# Mutating an antibody against silkworm TDRD12

The antibody covers a stretch of β-sheet and its adjoining loops on TDRD12, a putative ATP-dependent RNA helicase from Bombyx mori. This surface mixes positively charged side chains with exposed backbone and small nonpolar patches.

Target sequence: LSKPKICWSQNKNTVKLKILIAGIEDYKLKIEDRAVAFSANHCDVEYGFKLELYGVVDVNKSRHSNKGQYVLVTMTKLMCRNWLALT

Starting antibody Fv: VH: QVQLVQSGAEVKKPGASVKVSCKAFGYTFTGHRMHWVRQAPGQGLEWVGWINPNEGYTKYAQKFQGRVTMTRDTSISTAYMELSRLRSDDTAVYYCARWEEDWDFGAFDVWGQGTMVTVSS VL: DIQMTQSPSSVSASVGDRVTIACRASQDISSMLNWYQQRPGKAPQLLIYASSSLQSGVPSRFSGSGSGTDFTLTINSLQPEDFATYYCQQQDWLPYTFGGGTKLEIK

Predicted starting complex, target first:
Amino acid sequence: LSKPKICWSQNKNTVKLKILIAGIEDYKLKIEDRAVAFSANHCDVEYGFKLELYGVVDVNKSRHSNKGQYVLVTMTKLMCRNWLALT
Amino acid sequence: QVQLVQSGAEVKKPGASVKVSCKAFGYTFTGHRMHWVRQAPGQGLEWVGWINPNEGYTKYAQKFQGRVTMTRDTSISTAYMELSRLRSDDTAVYYCARWEEDWDFGAFDVWGQGTMVTVSS
Amino acid sequence: DIQMTQSPSSVSASVGDRVTIACRASQDISSMLNWYQQRPGKAPQLLIYASSSLQSGVPSRFSGSGSGTDFTLTINSLQPEDFATYYCQQQDWLPYTFGGGTKLEIK
């Protein structure tokens, strides 16, 4: 199971995660209170990961989108503070 | 000056193919995705697809899948869109457009002048 | 696919007027919305990206607002060069889709 490259950024209210797989057609993404899981089958390679997040996110105010060059995950923090790390 | 210059107008019969070129000036061609957008006469804008000119990856709108091919030649900073099995409803102006993106927001910041493709019997 | 609905489809206005154009997305697109201007016979030009950010070189009489599903382009004190067709475009999910356009005509 291959792990795609990721990068992330934050402000006090949000954590944004880029999953750096270009041209993906279908993927599965699950956001939980303190975890995010990704899986996809792309070009005959199976990709996936699960991250245990540093802080707690509000699942109902979190979203994801397929931008083409990457999948963007935008998570709303439950507590408006900077995280020391993604995980 | 950043500029995109497209090939000239084409008149085609149904069933033929057309290949439109788009030459980039004034920026690093491989540093931006190139998109193609079309506009039928008197109609709105419709996204056709994109190419990442650095690696050649493409993604096409579903309605064009199997009929469109986007390529590029990095040595001359030129993108191409080829549309096959043309039909009359493919008559449109075809634009190339550069995608400029900050970390998570982007836009079509530079457009070619458009190439009119007319499909008539 | 995300459908983008613009209203009105056309509007007549005079130089100096204030005009508001609406764009609605079929699902939440956050602030992933751009506005383009297309003058007759010309290619589109970028006006606003990320819902409200004004592109360099665009006059300050143009402004954008909105988030989620409802977005607005406002043109204050119309000038003769503003008579054009305006398109919104979502950038949240491929395929990128455009609104049907709003034609702004001189009254």

All structures and binding changes here are computed from modelled interfaces, not measured. H: and L: mark the antibody's heavy and light chains, each numbered sequentially, and unprefixed residues belong to the target. Each mutant is built on and compared with the incumbent, the best design so far.

## L:Met32 to Phe

Q: L:Met32, in CDR-L1, only grazes Lys67 and Leu72. Suppose it became Phe: what would happen to binding?

A: Probably little change at all. The ring rests against both residues, but the closer contact brings no clear advantage, and Met stays.

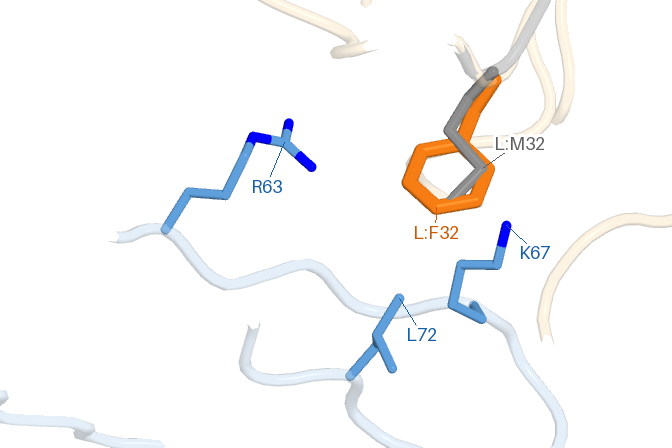
L:Met32 to Phe near Arg63, Lys67 and Leu72, with the old side chain gray, the new one orange and target residues blue. Each close-up shows one of several predicted models, with close polar atoms joined by dashes; the discussion ignores those that don't recur across predictions.

## L:Trp93 to Thr

Q: L:Trp93, in CDR-L3, lies against Tyr27, Ser65 and Asn66. Is predicted binding preserved, improved or reduced with Thr?

A: Preserved, and the incumbent stands. Thr merely brushes Ser65 and Asn66. New polar contacts, from H:Arg33 to Gln69 and L:Asp28 to Arg63, may offset the lost packing.

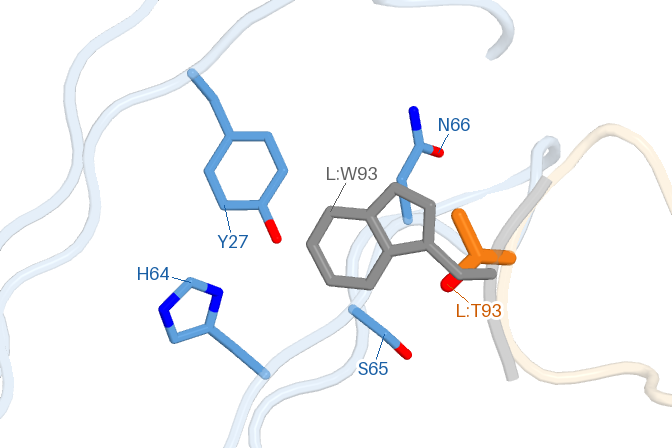
L:Trp93 to Thr beside Tyr27, His64, Ser65 and Asn66.

## L:Met32 to Trp

Q: Up, down or flat: where does modelled binding go when Trp replaces L:Met32 and its faint contact with Lys67 and Leu72?

A: Flat, so Met remains. Trp presses on both residues, but CDR-H3 loses backbone hydrogen bonds to Lys18, Lys67 and Tyr70, perhaps cancelling any benefit.

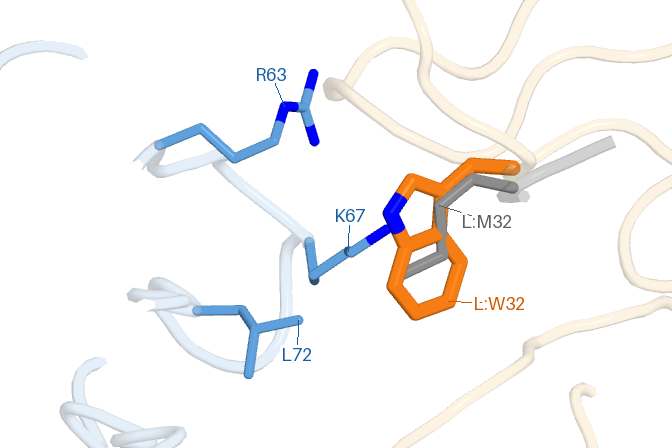
L:Met32 to Trp beside Arg63, Lys67 and Leu72.

## L:Met32 to Tyr

Q: What happens to predicted affinity when L:Met32, just within reach of Lys67 and Leu72, becomes Tyr?

A: It rises, and this mutant becomes the incumbent. Tyr packs against both residues, as Phe and Trp do. Its hydroxyl may suit the polar surroundings, though the contacts do not explain its advantage.

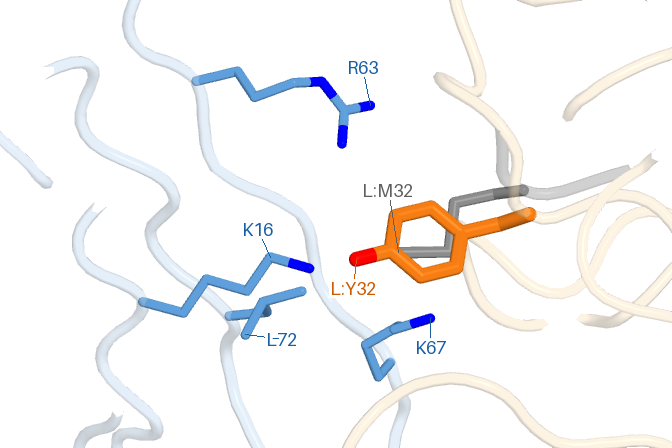
L:Met32 to Tyr among Lys16, Arg63, Lys67 and Leu72.

## L:Tyr32 to Glu

Q: L:Tyr32 now leans on Lys67 and Leu72. Suppose Glu were introduced here: how would binding respond?

A: It would probably weaken sharply, so Tyr stays. No reliable bound arrangement emerges. A negative charge looks attractive beside lysine, but may sit badly against Leu72 and the hydrocarbon stem of Lys67.

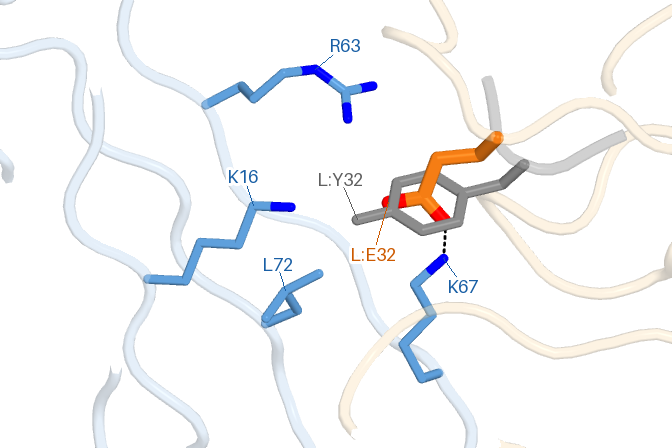
L:Tyr32 to Glu, shown with Lys16, Arg63, Lys67 and Leu72.

## H:Asp104 to Ala

Q: H:Asp104, in CDR-H3, rests on Lys16, forms a salt bridge with it and shares a backbone hydrogen bond with Lys67. Is computed binding preserved, improved or reduced with Ala?

A: Greatly reduced, and Asp is kept. The antibody cannot be placed with confidence, plausibly because Ala leaves Lys16 without its charged partner.

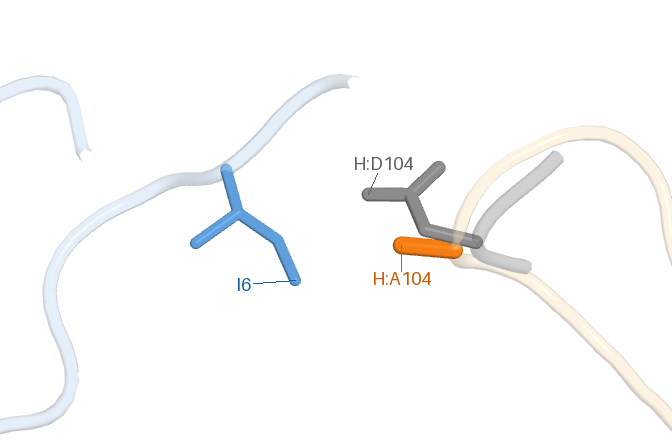
H:Asp104 to Ala, with the old binder laid onto the new pose and Ile6 drawn.

## L:Leu94 to Phe

Q: L:Leu94, in CDR-L3, touches Gly68 and hydrogen bonds to Asn66, backbone to backbone. Does Phe send predicted binding up, down or leave it flat?

A: Up, and Phe joins L:Tyr32 in the incumbent. The same contacts persist, so the cause is unclear. A longer, flat-ended side chain may fit better over the backbone that glycine leaves exposed.

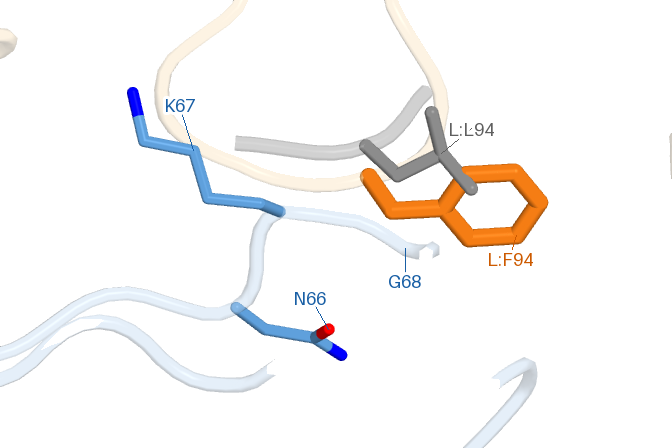
L:Leu94 to Phe beside Asn66, Lys67 and Gly68.

## L:Phe94 to Val

Q: L:Phe94 covers Gly68 and holds the backbone bond to Asn66. What happens to expected affinity with Val?

A: It falls steeply, so Phe remains. The modelled complex is too uncertain to read contacts from. Short, β-branched Val may fail to cover Gly68 or may disturb the backbone pairing.

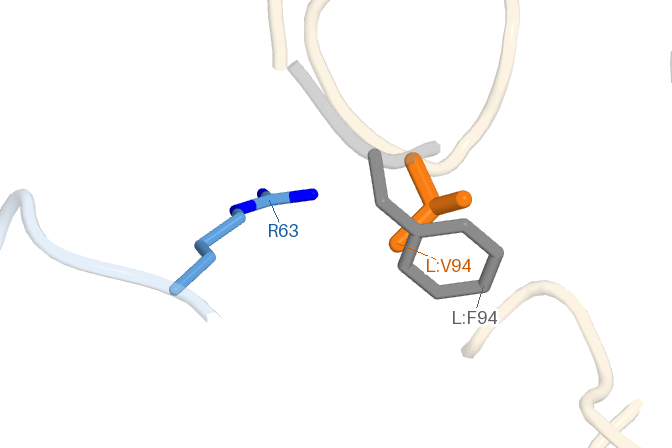
L:Phe94 to Val, with the old binder overlaid on the new pose and Arg63 drawn.

## L:Ser30 to Tyr

Q: L:Ser30, in CDR-L1, sits against Arg63. Suppose it became Tyr: what would binding do?

A: It would probably change little, and Ser stays. Tyr also lies against Arg63, while L:Asp28 loses its backbone hydrogen bond to that residue. Extra bulk seems to offer no net gain.

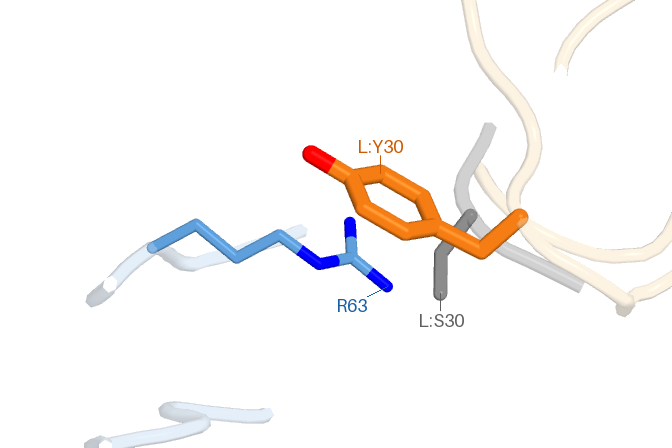
L:Ser30 to Tyr beside Arg63.

## H:Asp104 to Val

Q: In the incumbent, H:Asp104 pairs with the charge of Lys16 and touches Leu72. Is predicted binding preserved, improved or reduced with Val?

A: Much reduced, with no trustworthy pose, so Asp stays. Val might suit Leu72, but like Ala it cannot form a salt bridge, suggesting that the carboxylate is what matters.

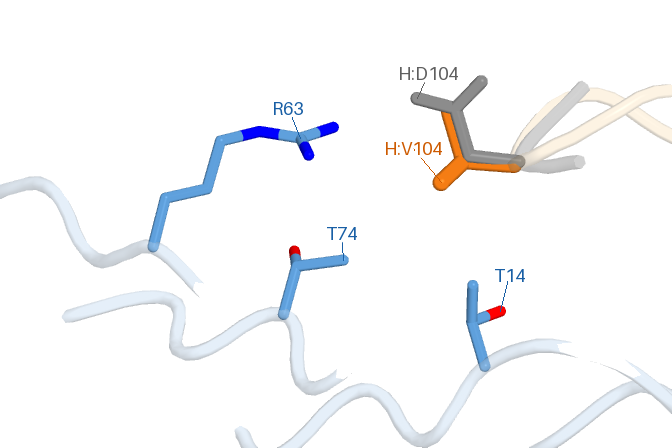
H:Asp104 to Val, with the old binder overlaid on the new pose and Thr14, Arg63 and Thr74 drawn.

## H:Arg33 to Trp

Q: H:Arg33, in CDR-H1, rests on Gln69. Up, down or flat: how does Trp affect modelled binding?

A: Up by a large margin, and the mutation is carried forward. Trp contacts both Ala22 and Gln69, and H:Lys59 now meets Gly23. The broad ring probably bridges the two target loops, and shedding a positive charge may help against this basic surface.

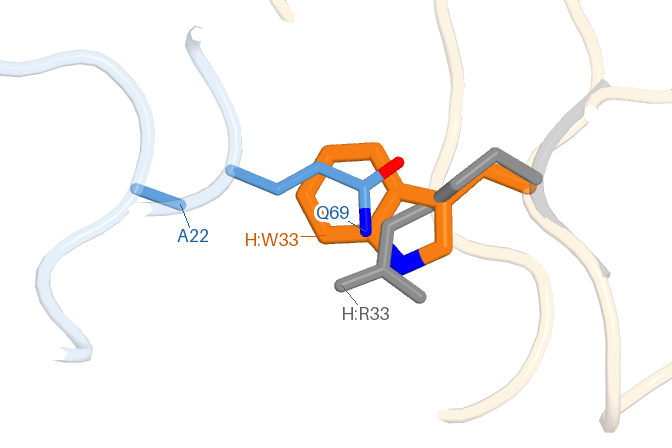
H:Arg33 to Trp beside Ala22 and Gln69.

## L:Ser30 to Glu

Q: What happens to predicted affinity when L:Ser30, still against Arg63, becomes Glu?

A: It holds steady, and Ser is retained. Glu keeps the contact and adds a salt bridge to Arg63. That arginine already pairs with L:Asp92, so another acid may add little.

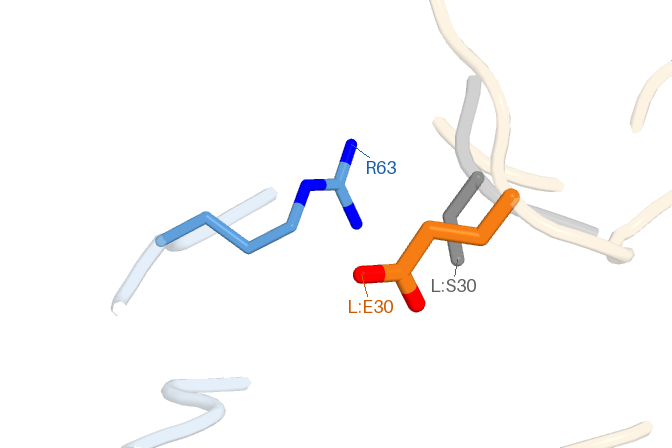
L:Ser30 to Glu beside Arg63.

## L:Phe94 to Gln

Q: L:Phe94 now lies against Asn66 and Gly68, keeping its backbone bond to Asn66. Suppose Gln took its place: what would happen to binding?

A: Probably very little, and the incumbent keeps Phe. Gln preserves the backbone bond, contacts Lys67 and Gly68, and hydrogen bonds to the Lys67 backbone. Its flat amide can apparently stand in for a ring.

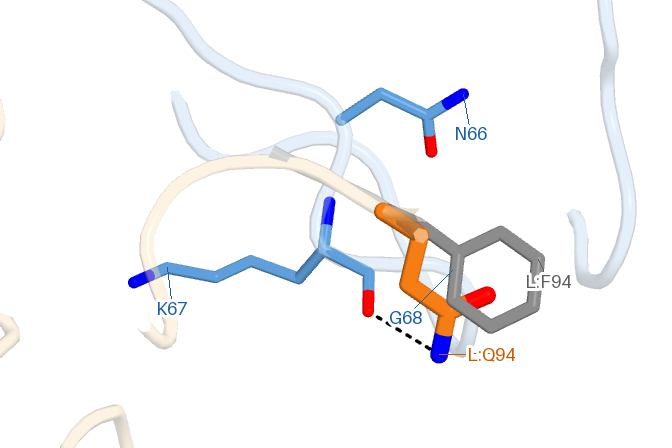
L:Phe94 to Gln beside Asn66, Lys67 and Gly68.

## H:Trp103 to Asn

Q: H:Trp103, in CDR-H3, spreads over Cys7, Trp8, Ser9, Lys16 and Lys18, with backbone hydrogen bonds to Lys18 and Tyr70. Is computed binding preserved, improved or reduced with Asn?

A: Preserved, leaving the incumbent unchanged. Asn retains only the backbone bond to Lys18. The ring may contribute less than its footprint suggests, or new hydrogen bonds from H:Lys59 to Gly23 and L:Gln91 to Lys67 may compensate.

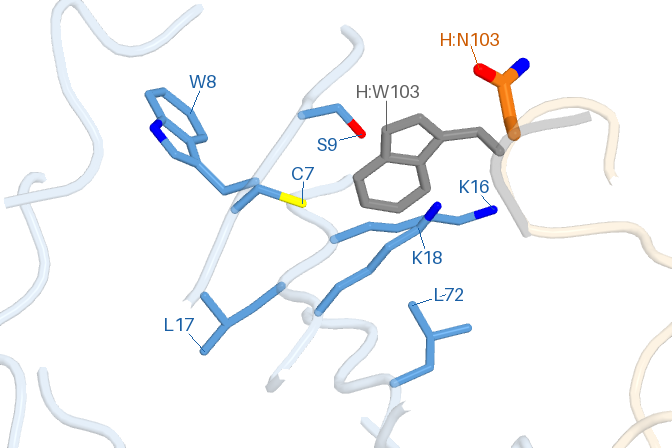
H:Trp103 to Asn, shown with Cys7, Trp8, Ser9, Lys16 and Lys18.

## The resulting design and what the target wants

The best design combines L:Met32 to Tyr, L:Leu94 to Phe and H:Arg33 to Trp. It is predicted to bind far better than the start, through a confidently modelled interface.

Final sequence: VH: QVQLVQSGAEVKKPGASVKVSCKAFGYTFTGHWMHWVRQAPGQGLEWVGWINPNEGYTKYAQKFQGRVTMTRDTSISTAYMELSRLRSDDTAVYYCARWEEDWDFGAFDVWGQGTMVTVSS VL: DIQMTQSPSSVSASVGDRVTIACRASQDISSYLNWYQQRPGKAPQLLIYASSSLQSGVPSRFSGSGSGTDFTLTINSLQPEDFATYYCQQQDWFPYTFGGGTKLEIK

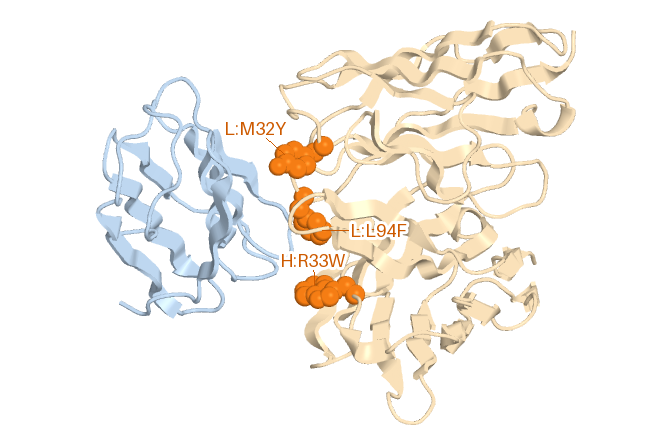
The whole final complex, with the target pale blue, the binder pale orange and the mutated side chains as orange spheres.

The predictions favor a binder that encloses Asn66 through Gln69. That means Tyr at L:32 against Lys67, Trp at H:33 across Ala22 and Gln69, and Phe or Gln at L:94 over Gly68, with its backbone paired to Asn66. They also favor Asp at H:104 opposite Lys16. L:Asp92 pairs with Arg63 and Lys67, although no mutant tests its importance.

The substitutions tried at L:30, L:93 and H:103 make little predicted difference, so added contact alone is a poor guide. The changes to avoid are Glu at L:32, Val at L:94, and small nonpolar residues in place of the acid at H:104.